# Designing an antibody against a sigma factor region 4 domain

An arginine on one of the target's helices, met by a pair of antibody glutamates, was the most distinctive feature of this site. The target was the RNA polymerase sigma factor 70 region 4 type 2 domain-containing protein of an Oscillospiraceae bacterium, and the binder was an antibody Fv. All structures and binding effects described here come from prediction, not measurement.

Target sequence: MKHNIDLPNSEIERRINEQIHSERNRRILKMRLVDGMTYERIAEAVEMSPRYIRSLIRKLSNILNIA

Starting design: VH: EVQLVESGGGLVQPGGSLRLSCAASGFSSNDKYFHWVRQAPGKGLEWIGEINLRSGFTNVHEKFKDRFTISVDKAKNSAYLQMNSLRAEDTAVYYCTREIKVGDGTTKISVWGQGTLVTVSS VL: DIQLTQSPSSLSASVGDRVTITCRASESISYKGKNYLQWYQQKPGKAPKLLIYAASSLQSGVPSRFSGSGSGTDFTLTISSLQPEDFATYYCQQLYGDITFGQGTKLEIK

Folding the sequences together gives this model.
Amino acid sequence: MKHNIDLPNSEIERRINEQIHSERNRRILKMRLVDGMTYERIAEAVEMSPRYIRSLIRKLSNILNIA
Amino acid sequence: EVQLVESGGGLVQPGGSLRLSCAASGFSSNDKYFHWVRQAPGKGLEWIGEINLRSGFTNVHEKFKDRFTISVDKAKNSAYLQMNSLRAEDTAVYYCTREIKVGDGTTKISVWGQGTLVTVSS
Amino acid sequence: DIQLTQSPSSLSASVGDRVTITCRASESISYKGKNYLQWYQQKPGKAPKLLIYAASSLQSGVPSRFSGSGSGTDFTLTISSLQPEDFATYYCQQLYGDITFGQGTKLEIK
């Protein structure tokens, strides 16, 4: 299970769209939190490293207050 | 046997700039990332950042982002560390190392160069 | 950043002793059954040498007296029978997040 917060996907998407301004970061965060993709698959899809993706998602989830 | 050779170290004054090179003897489909790591005299290891030689993706630690830049020259199988606004505390041996895929789907960081010394002193 | 704390910071032991070094991460560095923890040996004036990757996998060419174990936040490097050439500093390193290293454990031979 990726996250422990009991929120519907529609609320997660709403917070992402309202609080995350970078389209790249919105895409990455939705891939993880809405689509449930693994860090490795996300990193491959966006051509980044899995460790960068884990760090980024952690930072962005804190901004959204869902981490 | 893949080899990494760092070069470009030397003596530089505070506020100065220096560009380090990391030349790889080869590049394989298992190569994922190259990393820069430094070690101040008598101190531990400190990660600076990573780059993928094929894609150019970089991730530089927040501590260094404003002063250090990592880049690649694919034709030369080389990565570079550009260091600006150098301070005495940047004095260290600078290593490059490679992260490769292994057979079980994980990665490892195993091959290190011998290091190049940067001394920042007036 | 994920902090790694090694214990002990230094250690004296005799040839033939069993030596154990621990590494504790400030948060879990395990994900889907994989442990993102490596161990290195470093001798003065030389680059670090990989001993163990994935917490417990022995690097090719490393003697079998070296072994690693652990998961989550707690990891251990063991040298089952210490040899004179094992006099060195040992570092743990995680690659789950932005890479960090433990502060090192200096192993001295009595």

Numbering runs sequentially along each chain. Antibody residues are marked heavy-chain or light-chain, and other contact partners belong to the target.

That arginine, R51, formed salt bridges with heavy-chain E50 and E99. Heavy-chain E50 also hydrogen-bonded to S49, against which heavy-chain Y33 rested. Heavy-chain F57 covered M48 and Y52, with heavy-chain N59 also against Y52. Light-chain E27 paired with R58, light-chain Y31 lay against Y39, and light-chain Y96 met R54.

## The E47 loop and the surroundings of R51

In step 1, heavy-chain S55R was predicted to bind more weakly than the starting design. The CDR-H2 serine had only grazed E47. Arginine might have been expected to pair with that glutamate, but the variant had no reliable pose to explain the loss, and it was dropped.

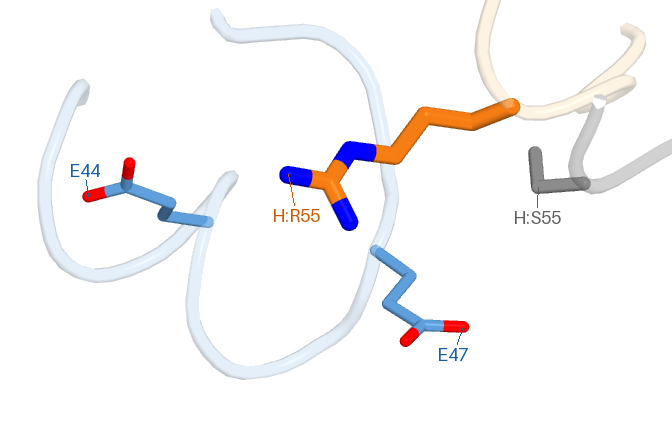
Heavy-chain S55R near E44 and E47, with the old side chain in gray, the new one in orange and target residues in blue. Dashes in these pictures mark polar contacts in a single prediction; the text follows the consensus of the predictions, so the two can differ.

Step 2 combined heavy-chain F57Y with light-chain L95F, and the pair was also predicted to bind more weakly. The CDR-H2 phenylalanine had lain against M48 and Y52, while the CDR-L3 leucine skimmed R51 and R54. Both mutations added bulk, but with two changes and an uncertain pose, neither could be blamed alone.

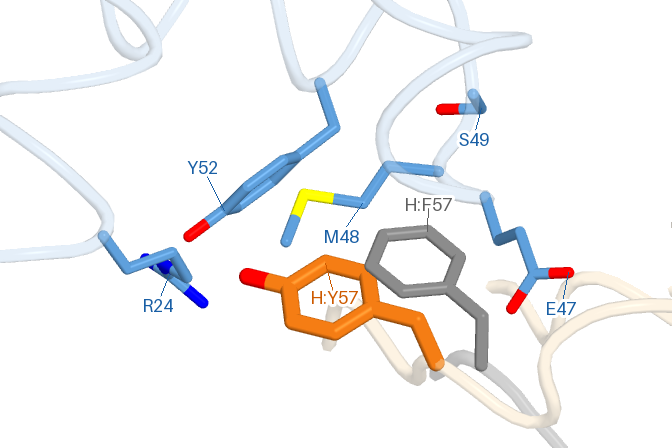
Heavy-chain F57Y, laid onto the earlier design's pose, with target R24, E47, M48, S49 and Y52.

Light-chain L95D, in step 3, was predicted to bind more tightly and became the best design so far. Like leucine, the aspartate made only marginal contact with R51 and R54. No new bond accounted for the gain, although a negative charge plausibly suited two nearby arginines better than a hydrocarbon did.

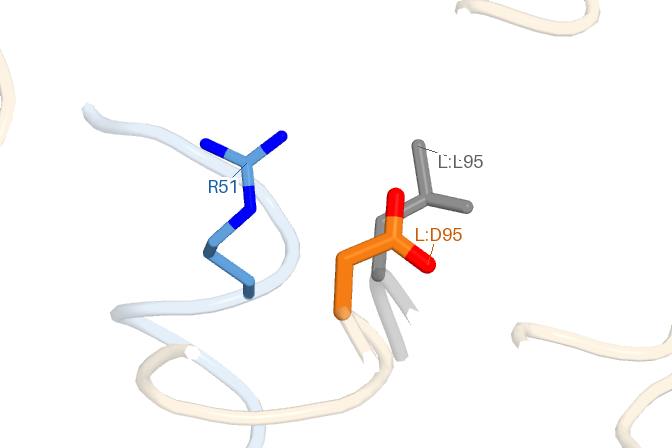
Light-chain L95D beside target R51.

## CDR-L3 along the arginine-rich helix

Step 4 paired heavy-chain E99D with light-chain G97R and was predicted to bind far more weakly than the best design so far. The CDR-H3 glutamate had bridged to R51, and the CDR-L3 glycine had brushed R51 and S55. The variant could not be placed with confidence. A shorter acid may have fallen short of R51, or the added arginine may have been repelled by the basic helix.

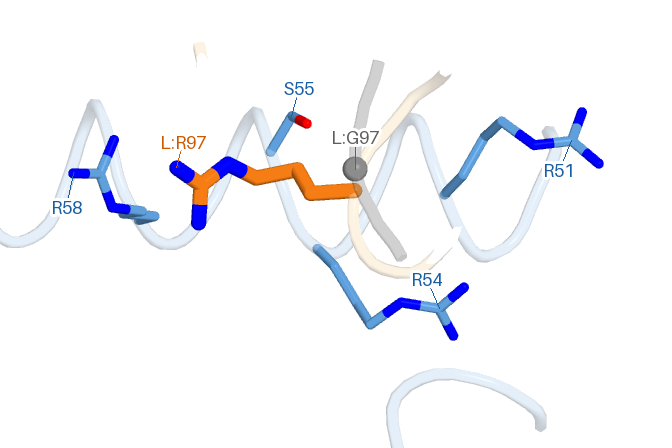
Light-chain G97R, laid onto the earlier design's pose, with target R51, R54, S55 and R58.

With light-chain G97Y in step 5, the design was predicted to bind more tightly, and the mutation was kept. Where glycine had offered almost no surface, tyrosine lay across R54, S55 and R58. An aromatic ring can rest on the long arms of arginines, which probably outweighed the contacts lost between light-chain Y31 and Y39 and between light-chain Y36 and R54.

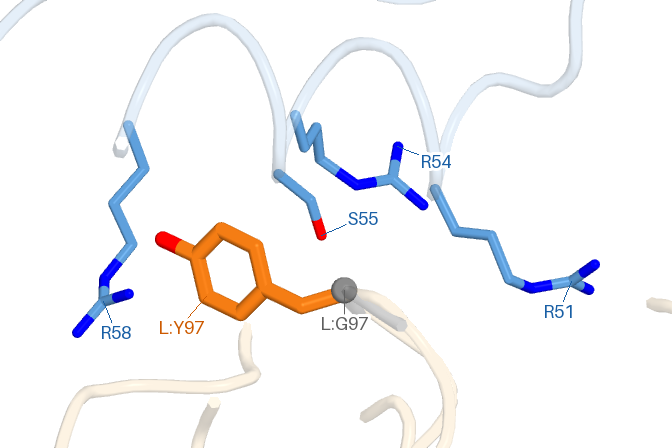
Light-chain G97Y with target R51, R54, S55 and R58.

Step 6, heavy-chain S55T with light-chain D98G, was predicted to bind about as tightly as the best design so far and was not adopted. Threonine stayed at the fringe of E47. Glycine gave up the aspartate's packing on target S55 but kept the backbone hydrogen bond, which needs no side chain.

Elsewhere, light-chain Y31, D95 and I99 gained contacts with Y39, R54 and R51, respectively. Light-chain E27 lost its packing on R58, as did light-chain Y97 on S55, so gains and losses may have cancelled.

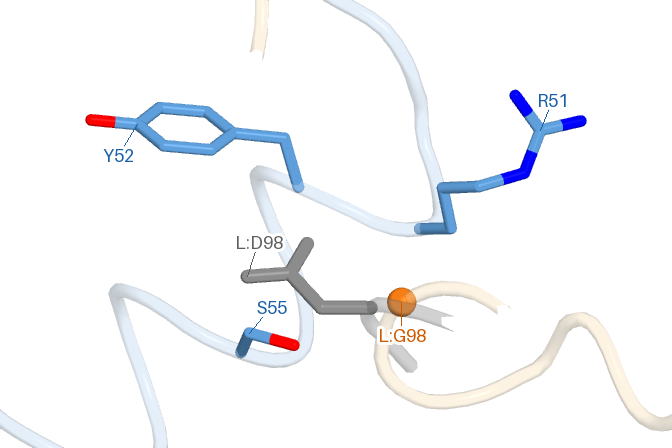
Light-chain D98G with target R51, Y52 and S55.

In step 7, light-chain D95Q was predicted to bind more weakly, so aspartate stayed. The glutamine residue made a backbone hydrogen bond to R51, and light-chain I2 came to rest on R58. That these additions did not compensate suggested that the negative charge had been more valuable.

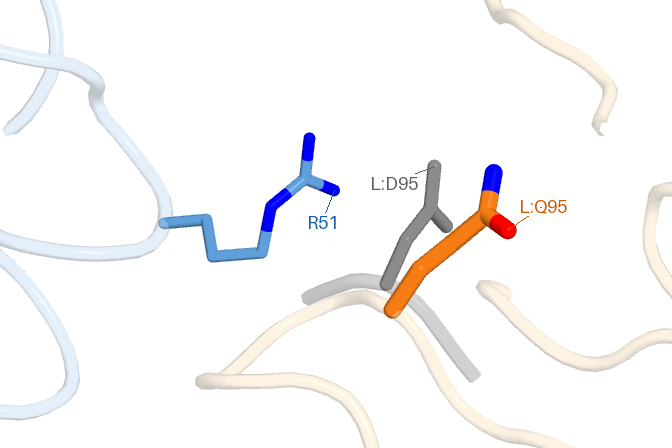
Light-chain D95Q beside target R51.

## Y52 and the edges of the site

Heavy-chain N59M, in step 8, left predicted binding essentially unchanged and was set aside. Methionine lay against Y52 as asparagine had, with no evident reward for a more hydrophobic side chain in this part of CDR-H2. Heavy-chain S55 gained a hydrogen bond to the E47 backbone, and light-chain Y31 engaged R32 and Y39. Meanwhile, light-chain E27 lost its packing on R58 and light-chain D98 its backbone bond to S55.

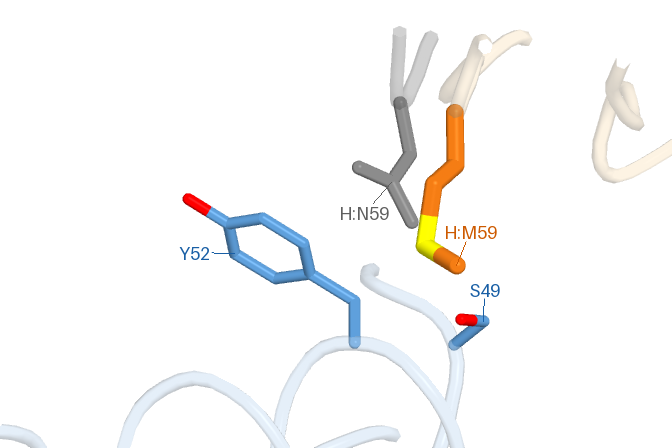
Heavy-chain N59M with target S49 and Y52.

Step 9 introduced light-chain K34R and I99V, which together were predicted to bind more tightly and were both carried forward. Neither lysine nor arginine at this CDR-L1 position touched the target steadily, and valine, like isoleucine, only skirted R51.

The differences appeared nearby. Light-chain Y31 returned to Y39, and light-chain D95 gained a backbone hydrogen bond to R54. Light-chain D98 traded its backbone bond to S55 for one with the backbone of R51. The loops may have settled better against the target, though neither mutation could be credited separately.

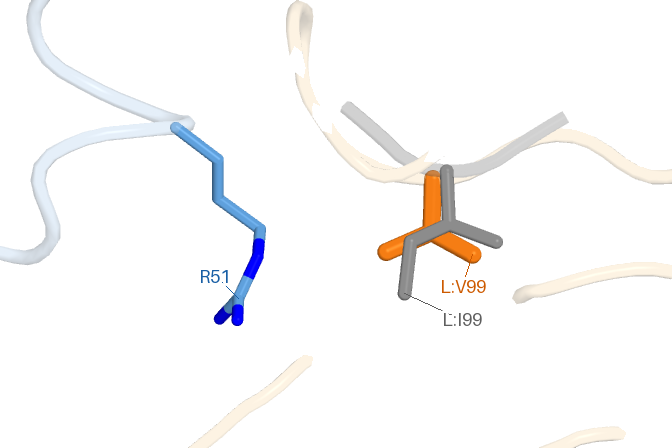
Light-chain I99V beside target R51.

## Around R54 and M48

Step 10 was the reversion light-chain Y97G, and it was predicted to bind far more weakly than the best design so far. Packing across R54, S55 and R58 shrank to slight contact with R51 and S55, and the backbone of light-chain D98 switched from R51 back to S55. This supported the inference that the position needed a side chain large enough to cover the helix.

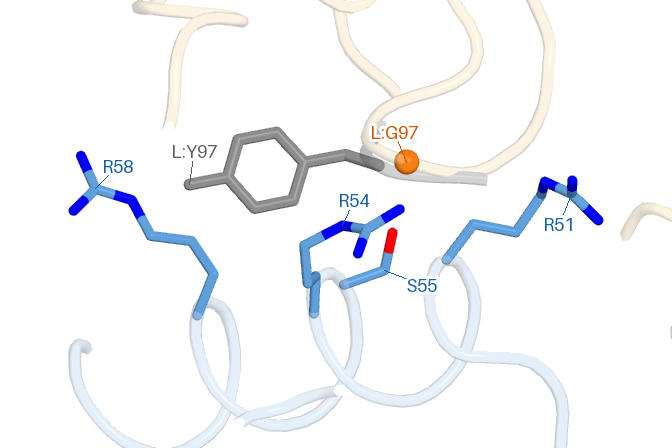
Light-chain Y97G with target R51, R54, S55 and R58.

Light-chain Y96E, in step 11, was likewise predicted to bind far more weakly. The CDR-L3 tyrosine had rested on R54 and hydrogen-bonded to it through the backbone. Glutamate still touched R54 and added a salt bridge, but that backbone bond disappeared, along with the one from light-chain D95. A charge pair apparently could not replace the ring and the backbone arrangement that came with it.

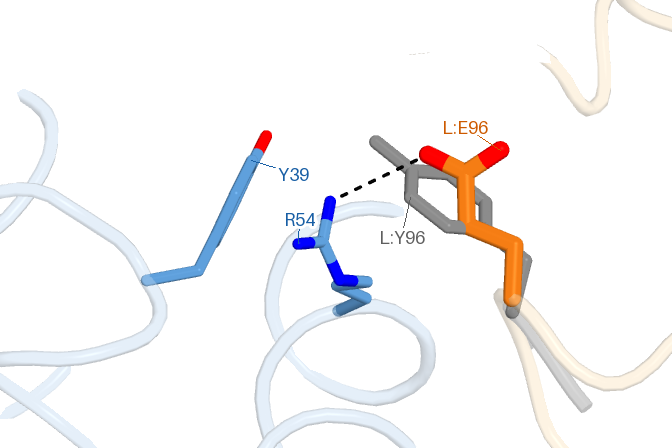
Light-chain Y96E with target Y39 and R54.

In step 12, heavy-chain F57P with light-chain D95S was predicted to bind much more weakly. Phenylalanine had by then spanned M48, S49 and Y52, whereas proline reached only M48. The aspartate had formed a salt bridge with R51 and a backbone bond to R54, and serine kept neither. Light-chain Y31 also left Y39, and light-chain D98 lost its backbone bond to R51. Either mutation could have been costly.

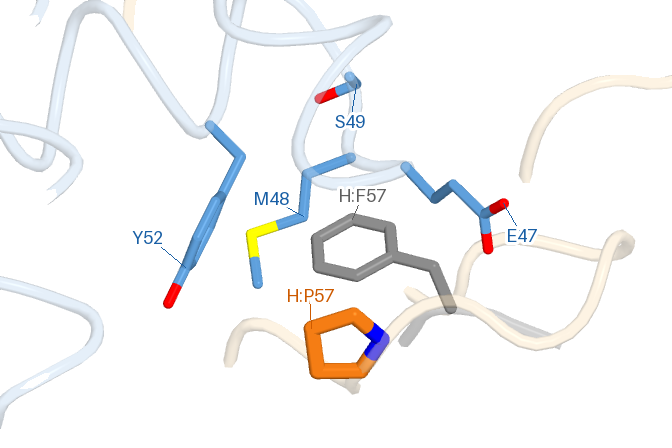
Heavy-chain F57P with target E47, M48, S49 and Y52.

Step 13, heavy-chain S55N with light-chain Y97M, was predicted to bind about as tightly as the best design so far, which was retained. Asparagine reached a hydrogen bond with the E47 backbone, and methionine covered R54, S55 and R58 as tyrosine had. Heavy-chain Y33 gained a bond to the S49 backbone, while light-chain D95 lost its bond to R54. Coverage may have mattered more than aromaticity at light-chain 97, although the asparagine could have masked a loss.

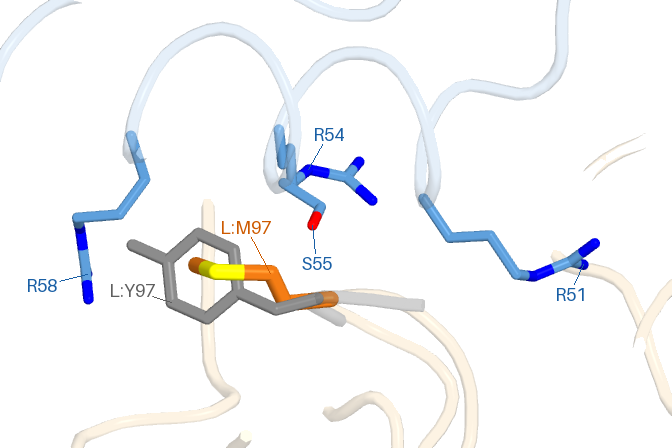
Light-chain Y97M with target R51, R54, S55 and R58.

## The R51 to S55 turn and the Y39 flank

For step 14, light-chain Y96Q with D98W, the prediction was far weaker binding. Glutamine preserved both kinds of contact that tyrosine had made with R54. Tryptophan lay against Y52 and S55 and bonded to S55 through its backbone, but lost the aspartate's backbone link to R51. Heavy-chain Y33 gained a bond to the S49 backbone. The contacts did not explain so large a drop, which may have reflected the missing ring at 96, the bulk at 98, or both.

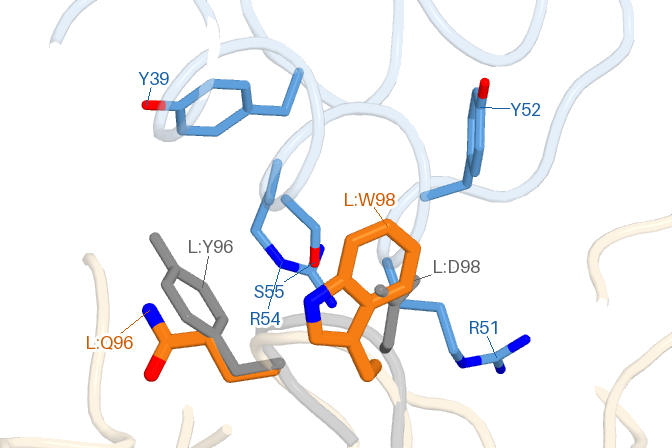
Light-chain D98W and Y96Q with target Y39, R51, Y52, R54 and S55.

In step 15, light-chain D95Y was predicted to bind far more weakly. The salt bridge to R51 and the backbone bond to R54 gave way to a backbone bond to R51, and the backbone of light-chain D98 again shifted from R51 to S55. Together with the leucine and glutamine results, this pointed to a preference for a small acid.

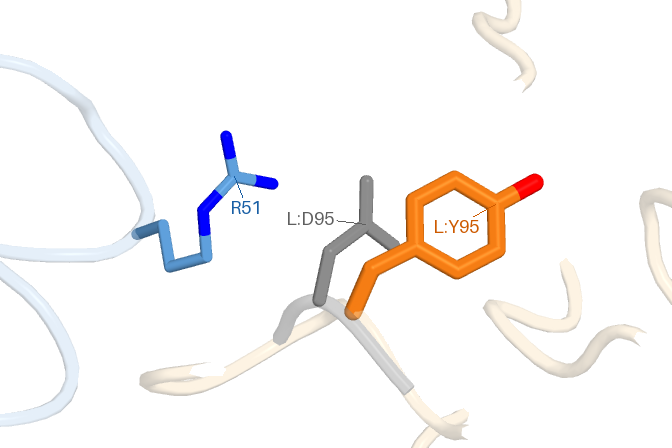
Light-chain D95Y beside target R51.

Light-chain Y31L, in step 16, made no appreciable difference to predicted binding and was not kept. Leucine rested on Y39 just as tyrosine had, suggesting that this CDR-L1 contact needed no aromatic ring.

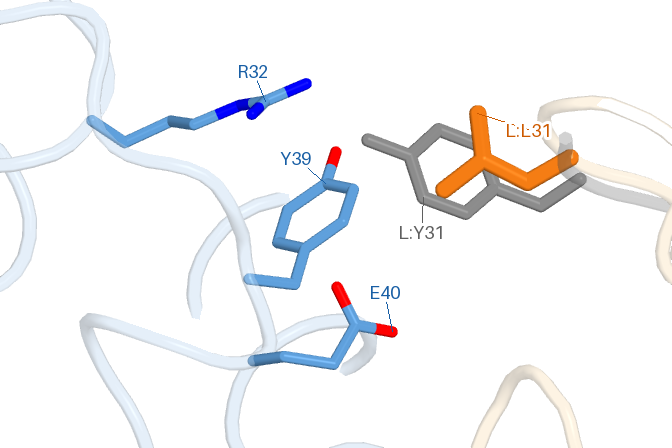
Light-chain Y31L with target R32, Y39 and E40.

Step 17, light-chain D98E, was also predicted to bind about as tightly, so the best design so far stood. Glutamate kept the charge and the hydrogen bond to S55 but lost the backbone link to R51, which therefore seemed dispensable by itself.

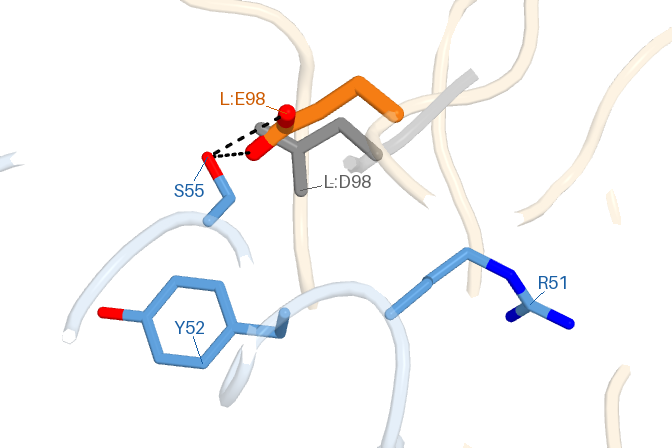
Light-chain D98E with target R51, Y52 and S55.

## What the target wants from a binder

The best design overall came from step 9 and carried light-chain K34R, L95D, G97Y and I99V, with the heavy chain unchanged. It was predicted to bind far more tightly than the starting design, with moderate confidence in the modelled interface.

Final design: VH: EVQLVESGGGLVQPGGSLRLSCAASGFSSNDKYFHWVRQAPGKGLEWIGEINLRSGFTNVHEKFKDRFTISVDKAKNSAYLQMNSLRAEDTAVYYCTREIKVGDGTTKISVWGQGTLVTVSS VL: DIQLTQSPSSLSASVGDRVTITCRASESISYKGRNYLQWYQQKPGKAPKLLIYAASSLQSGVPSRFSGSGSGTDFTLTISSLQPEDFATYYCQQDYYDVTFGQGTKLEIK

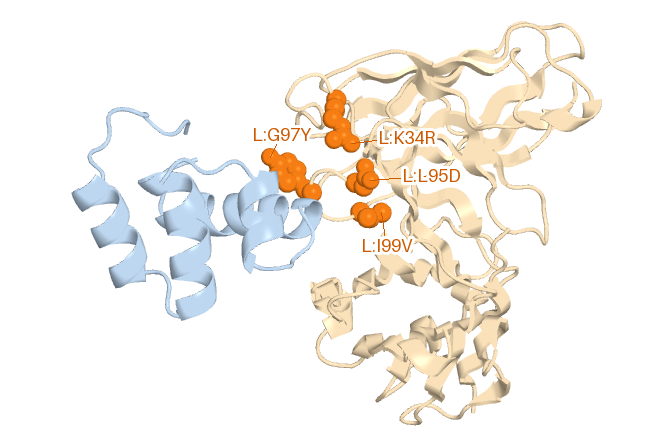
The whole final complex, with the target in pale blue, the binder in pale orange and side chains that differ from the start as orange spheres.

The predictions favored acids around R51, with aspartate at light-chain 95 joining heavy-chain E50 and E99. Along R54, S55 and R58, they favored broad, uncharged side chains: tyrosine at light-chain 96, and tyrosine or possibly methionine at 97. Light-chain E27 paired with R58 and heavy-chain F57 covered M48, S49 and Y52, though neither was changed alone. Light-chain R34 and V99 were supported only as a pair.

Light-chain 31 accepted leucine, light-chain 98 glutamate and heavy-chain 59 methionine, all without predicted gain. The predictions argued against neutral residues at light-chain 95, glutamate at 96, glycine at 97 and arginine at heavy-chain 55. Less certainly, because these changes came in pairs, they discouraged replacing heavy-chain F57, shortening heavy-chain E99, and placing glutamine at light-chain 96, arginine at 97 or tryptophan at 98.